Mutational analysis of a nanobody designed against UPF0235 protein A4E68_00858

The target is A4E68_00858, a UPF0235 family protein from Thermodesulfobacteriota. The site comprises its N-terminal strand, a helix near its C-terminus and the adjoining loops. All structures and outcomes described here are computed, and none rests on a binding measurement.

Target sequence: MPTLTVRETDRGVAFQIRVLPRSSRCELAGLHGDALKIRITAPPVEGRANEECIRFLSSLLNVKKSDVAIAAGQKSKNKRVTVAGLTPGDILRAIPENFHDGE

Starting nanobody: QVQLQESGGGLVQAGGSLRLSCAASGRTSIINIMGWFRQAPGKEREFVATVAIRSNVLVYADFVKGRFTLSRDNAKNMVYLQMNSLKPEDTAVYYCGAEPARPPTSGASGFDYWGQGTQVTVSS

The predicted pose of the binder on its target:
Amino acid sequence: MPTLTVRETDRGVAFQIRVLPRSSRCELAGLHGDALKIRITAPPVEGRANEECIRFLSSLLNVKKSDVAIAAGQKSKNKRVTVAGLTPGDILRAIPENFHDGE
Amino acid sequence: QVQLQESGGGLVQAGGSLRLSCAASGRTSIINIMGWFRQAPGKEREFVATVAIRSNVLVYADFVKGRFTLSRDNAKNMVYLQMNSLKPEDTAVYYCGAEPARPPTSGASGFDYWGQGTQVTVSS
């Protein structure tokens, strides 16, 4: 069973995402290994994919865009994300249950 | 309506390992989040590791730093905490906690059900 592992940090939380670029829509796409899988519409062009990820995650987690950062993997589909100001409980409750894993 | 029972605590030398178990019984279908907290003498109870049952999202406290692993039995009534590389500062009573399904809230007061705790003592 795939798992998303989230670590508490002194400023919030951190976790891994796996990005699927050039999709028809921006959406959650399940879990992949220890990462939250996210479809984005942007091509894998530096900056555009990262900006779309930040926008999507800030909306999903109900935080400001400035609270979301790509801490590692700026040029990789496997990225480490940090989100300021969230507690471990906040992230547990914000990620939806039973979301579909599509292409 | 939910009972939690911890087991697996004990005395261990620094650098050693212990595996804690938590068995849930009663109306377990209402449980949304389960996990582990700990309380050392003179300190407030602190978060260690929790899992959202339906999404399989796990959250670990910063101090864990990869030393502890939370896992579940697929029968869905057991949660484990594998504790490796134990340090004297890990000495505490470890509690299993459970939160029922309800609207999103923030803060540590979200857990309604608690076990009686199991003592973990790490000697140098």
């Amino acid at each position: 069973m795939p798992t998303l592992t989230v670590r508490e940090t002194d400023r919030g939380v951190a976790f891994q995402i796996r990005v699927l670029p050039r999709s028809s829509r921006c959406e959650l796409a399940g879990l992949h290994g220890d990462a939250l899988k996210i479809r984005i519409t942007a091509p894998p062009v530096e900056g555009r994919a990262n900006e779309e990820c930040i926008r999507f995650l800030s909306s999903l987690l109900n935080v400001k865009k400035s609270d979301v950062a790509i801490a590692a993997g700026q040029k990789s589909k496997n990225k480490r994300v940090t989100v300021a100001g969230l507690t471990p409980g906040d992230i547990l409750r914000a990620i939806p249950e039973n979301f579909h894993d599509g292409e | 309506q939910v009972q939690l029972q911890e087991s697996g605590g004990g005395l261990v030398q620094a650098g050693g390992s212990l595996r804690l178990s938590c068995a849930a019984s009663g109306r377990t279908s209402i449980i949304n989040i389960m996990g582990w907290f700990r309380q050392a003498p003179g300190k407030e109870r602190e978060f260690v590791a929790t899992v959202a049952i339906r999404s399989n999202v796990l959250v670990y406290a910063d101090f864990v730093k990869g030393r502890f692993t939370l896992s579940r039995d697929n029968a869905k009534n057991m949660v484990y905490l594998q504790m490796n590389s134990l340090k004297p500062e890990d000495t505490a009573v470890y509690y299993c906690g459970a939160e029922p399904a309800r609207p999103p809230t923030s803060g540590a007061s979200g857990f309604d059900y608690w076990g009686q705790g199991t003592q973990v003592t790490v000697s140098s």

Numbering runs sequentially along each chain and follows no antibody scheme. Initially, binder residues N56 and L58 in CDR2 and Y60 in the framework form backbone hydrogen bonds with target L4, V6 and E8, as neighboring β-strands do. Binder V57 and V59 bridge that strand and the region around target L92.

Step 1 introduces I33→D + N56→M, and predicted affinity decreases sharply. In CDR1, I33 rests against target L92, while binder N56 touches target M1 and hydrogen-bonds to the backbone of P2 and L4. The variant cannot be placed reliably. A carboxylate beside leucine and the loss of the asparagine amide are both plausible causes.

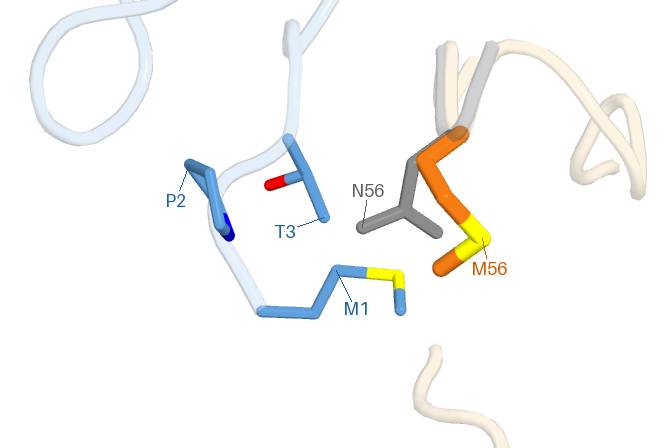
Binder N56→M near target M1, P2 and T3, with the old side chain gray, the new one orange and target residues blue. Dashes in these pictures mark polar contacts in a single prediction; the discussion ignores those that don't recur across predictions.

In step 2, V57→Y is predicted to be severely damaging. The valine sits among target L4, L92 and I95, and no dependable binding geometry emerges with tyrosine. Its large, polar-tipped ring probably overfills this hydrophobic space.

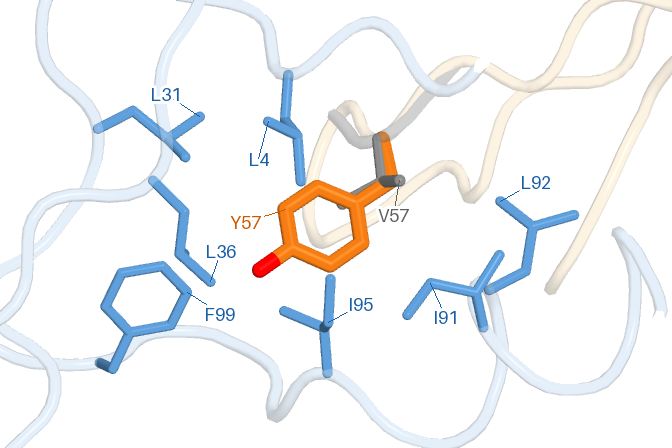
Binder V57→Y overlaid on the earlier pose, among target residues including L4, L92 and I95.

Step 3, N56→E + L58→F, is disfavored by the calculation. Both original residues pair with the target strand, and L58 also lies against target T3. The new complex is too uncertain to show whether the charge or the ring is responsible.

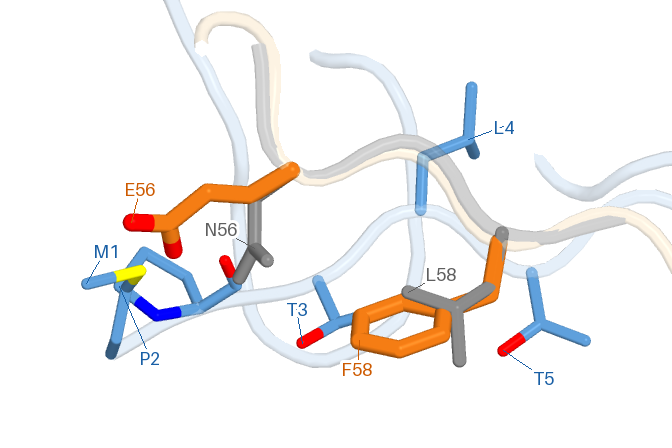
Binder N56→E + L58→F overlaid on the earlier pose, beside target M1 through T5.

Step 4 makes N56→T + L58→A, a predicted loss. T56 only grazes target M1, P2, H100 and D101, without the asparagine's hydrogen bonds. A58 keeps the backbone bond to target L4, loses that to V6 and touches M1 instead of T3. The binder shifts, parting its V57 from target L4 and L92, and its V59 from P88. This suggests that side chains help set the alignment of the paired backbones.

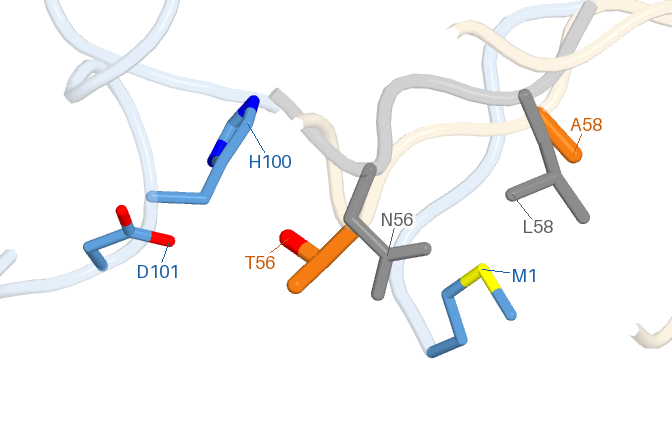
Binder N56→T + L58→A near target M1, H100 and D101, with the old binder superimposed on the new pose.

With N32→D + N56→D in step 5, predicted affinity decreases. In CDR1, N32 lightly touches target E97, which aspartate might repel. At binder position 56, aspartate preserves the shape but removes a hydrogen-bond donor. Neither explanation can be checked, as the variant's placement is unresolved.

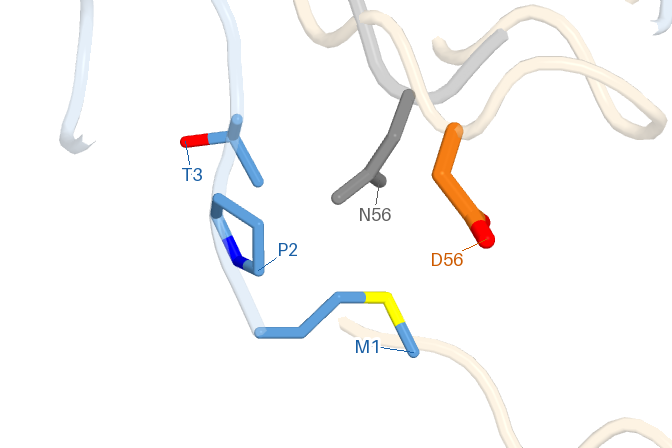
Binder N56→D beside target M1, P2 and T3.

Step 6, N32→Q + S106→R, is predicted to be harmless but offers no gain. The longer glutamine reaches target E97 with a hydrogen bond, while CDR3 position 106 makes no lasting contact as either serine or arginine. The starting nanobody remains the best design so far.

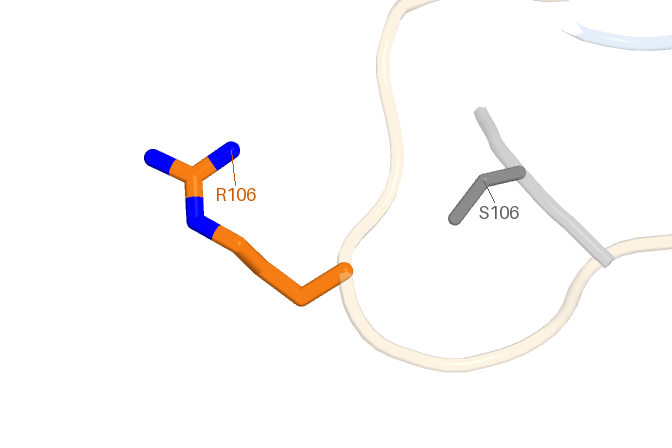
Binder S106→R, with the old binder superimposed on the new pose and no target residue near enough to draw.

Step 7 combines A52→M + N56→F + S106→Y + G110→E, giving a large predicted loss. Beforehand, binder A52 and G110 merely brush target L92 and R93, respectively, and afterward no reliable complex is obtained. Crowding at position 52 or removal of the N56 amide could contribute, but their effects cannot be separated.

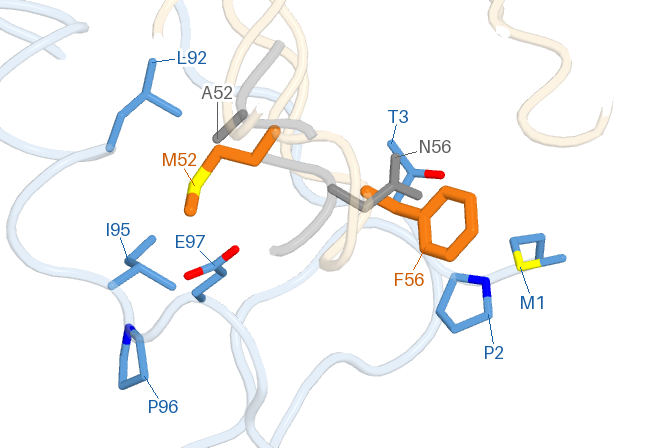
Binder N56→F and A52→M with target M1 to T3, L92 and I95 to E97.

In step 8, N56→M + L58→W + V59→W + T105→E is strongly disfavored by the calculation. Binder T105 has no stable partner, but the other positions line the target strand, with V59 nestled against target V6, P88 and L92. The variant has no well-defined pose, possibly because adjacent tryptophans and the missing amide disturb strand pairing.

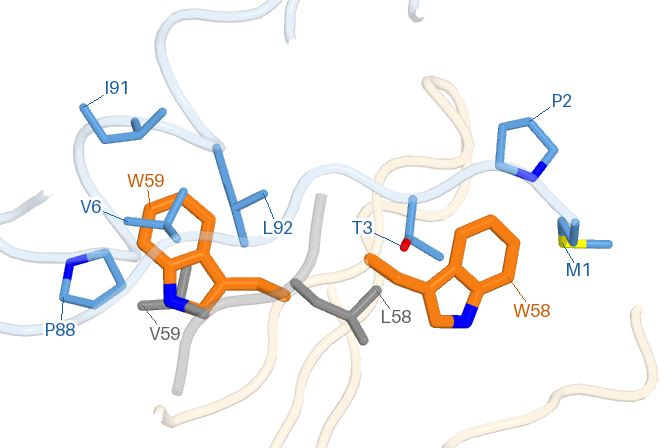
Binder L58→W and V59→W amid target residues including T3, V6, P88 and L92.

Step 9 introduces L58→M + S106→M, and predicted affinity increases. M58 preserves the leucine's contact with target T3 and its backbone bonds to L4 and V6. Unlike serine, M106 lies against target P88, G89 and L92, a nonpolar patch suited to its flexible side chain. Binder D62 also meets target T9, and the binder's P104 backbone bonds to target R93. The added helix contact may explain the gain, although neither mutation is tested alone. Both are carried forward.

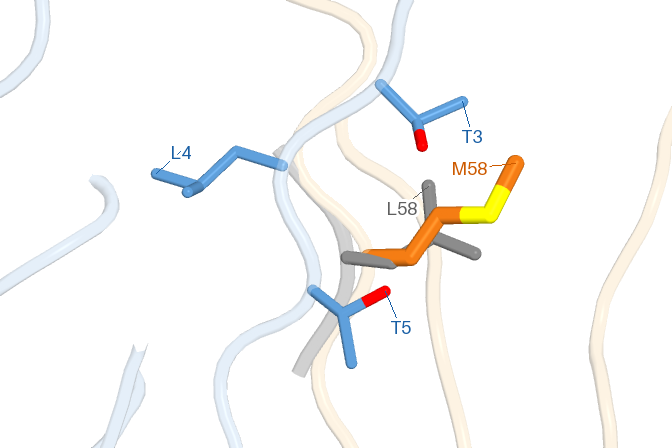
Binder L58→M alongside target T3, L4 and T5.

V59→F, in step 10, is predicted to be tolerated, with essentially no change. Phenylalanine touches target V6, P88 and L92, just as valine does. Target L92 gains contact with binder I33 but loses it with V57, perhaps an even exchange. The mutation is not retained at this step.

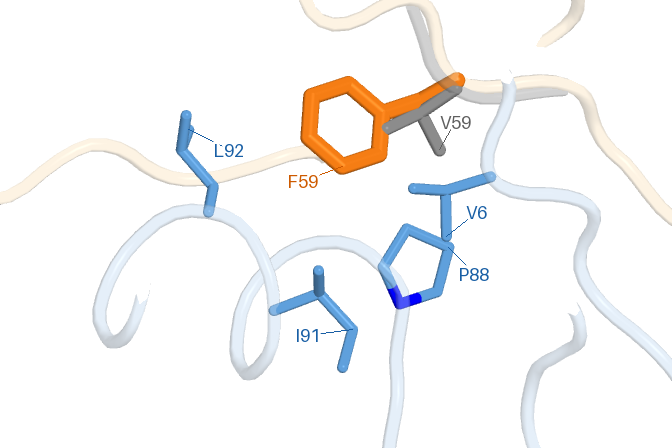
Binder V59→F facing target V6, P88, I91 and L92.

Step 11, R54→K in CDR2, is predicted to be helpful. Arginine simply leans on target E97, whereas lysine adds a salt bridge to it and a backbone-mediated hydrogen bond with target H100. Since the charge is unchanged, lysine's shorter reach may fit better. This becomes the best design so far.

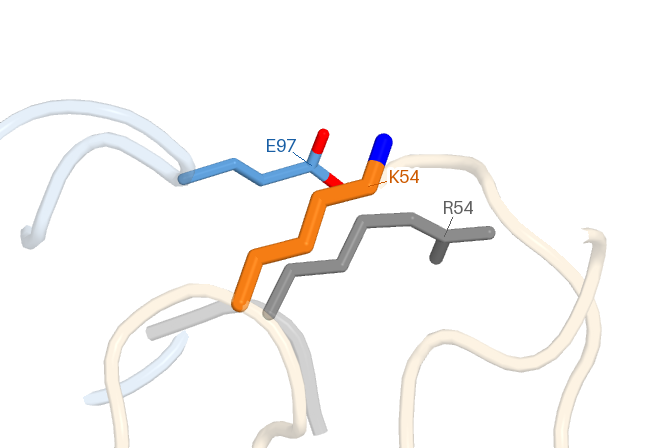
Binder R54→K beside target E97.

Step 12 makes V57→I, which is predicted to be harmful. Both side chains touch target L4, L92 and I95, so the contacts do not explain the loss.

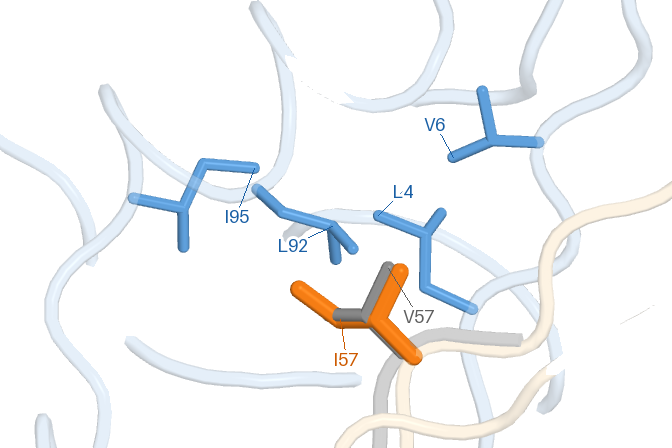
Binder V57→I among target L4, V6, L92 and I95.

In step 13, A52→V in CDR2 brings a large predicted loss. Valine turns a marginal contact with target L92 into a full one, but binder V57 separates from target I95. The branched side chain may displace neighboring packing, so an added contact need not help.

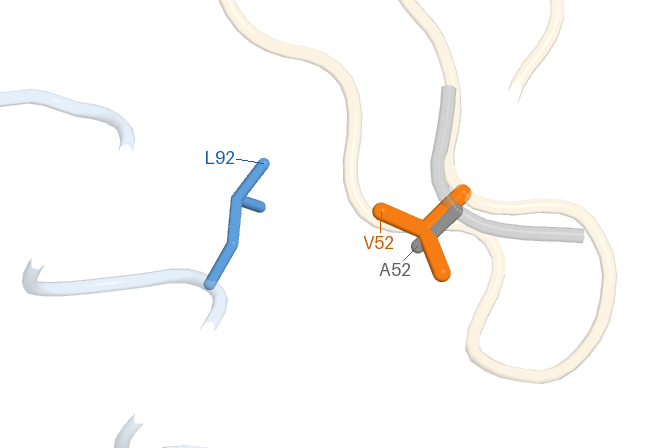
Binder A52→V next to target L92.

Step 14 combines S55→M + V57→I + V59→F + E99→G, and predicted affinity increases greatly. Binder S55 only skims target L31 and I95 to E97, whereas M55 settles against the ring of target F99. I57 keeps only target L4, while F59 adds target I91 to V6, P88 and L92. Binder E99, salt-bridged to target R93 in the starting design, has no persistent contact by now, and neither does its glycine replacement.

Elsewhere, binder R102 gains hydrogen bonds to the backbone of target L92 and R93, and binder F47 contacts target P88. Binder K54 loses its packing and salt bridge with target E97, and M106 leaves target G89. Because V57→I alone is disfavored and V59→F alone is neutral, the gain may come from M55, from glycine letting CDR3 rearrange, or from the combination. All four mutations enter the best design so far.

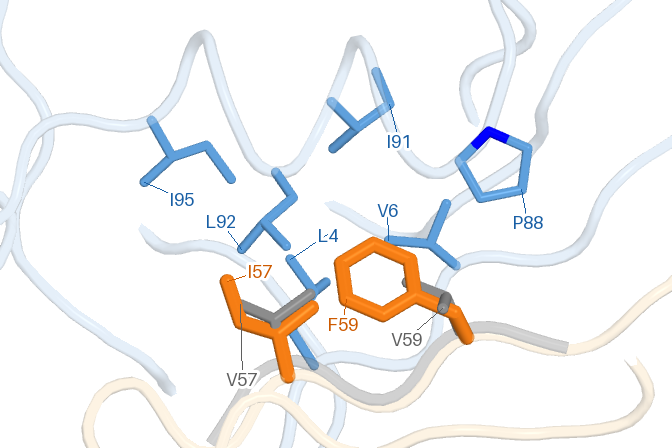
Binder V57→I and V59→F with target L4, V6, P88, I91, L92 and I95.

R102→G, in step 15, is predicted to be damaging. This CDR3 arginine hydrogen-bonds to the backbone of target L92, R93 and I95, at the helix end, where exposed carbonyls suit a positively charged donor. Glycine loses these bonds, and neighboring binder P103 also loses its contacts with target L92 and R93, suggesting that arginine anchors the loop.

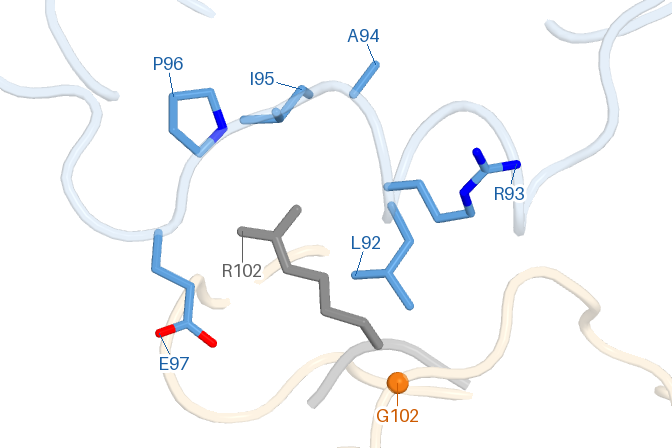
Binder R102→G beside target L92 through E97.

Step 16, M58→I + F59→V + R102→K + G110→A, is disfavored by the calculation. I58 preserves the strand contacts, and A110, like glycine, has no regular partner. However, V59 no longer reaches target I91, and K102 bonds to the backbone of target L92 and I95 but not R93. Binder F47 also leaves target P88, although I57 and M106 gain target L92 and G89, respectively. The missing ring or lysine's more limited hydrogen bonding could account for the loss.

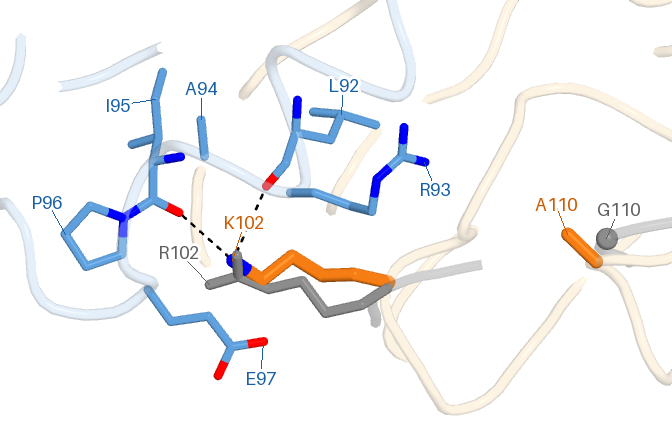
Binder R102→K and G110→A near target L92 through E97.

The best design overall comes from step 14 and carries R54→K + S55→M + V57→I + L58→M + V59→F + E99→G + S106→M. Its interface is modelled with confidence, and its predicted gain over the start is large.

Final nanobody: QVQLQESGGGLVQAGGSLRLSCAASGRTSIINIMGWFRQAPGKEREFVATVAIKMNIMFYADFVKGRFTLSRDNAKNMVYLQMNSLKPEDTAVYYCGAGPARPPTMGASGFDYWGQGTQVTVSS

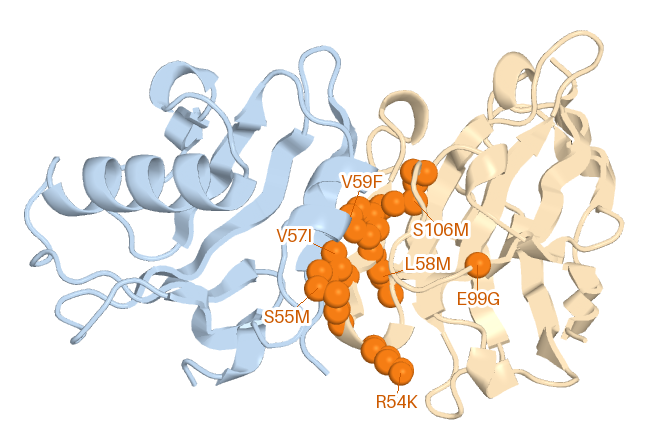
The final complex, with the target pale blue, the binder pale orange and side chains that differ from the start as orange spheres.

The predictions favor a binder whose residues 56, 58 and 60 pair with the target's N-terminal strand, extended by binder D62 against target E8 to D10. Asparagine appears preferred at 56, since every variant replacing it fares worse, though always alongside other mutations. Leucine or methionine suits 58. The favored hydrophobic set places binder M55 on target F99, a compact aliphatic residue at 57 on L4, F59 between strand and helix, and F47 and M106 on P88. Arginine at binder position 102 suits the backbone at the helix end, and lysine is favored at 54, although its salt bridge does not persist. The calculations argue against tyrosine at 57, valine at 52 and glycine at 102 and, less directly, against aromatic bulk at 58 and acidic residues at 33 or 56.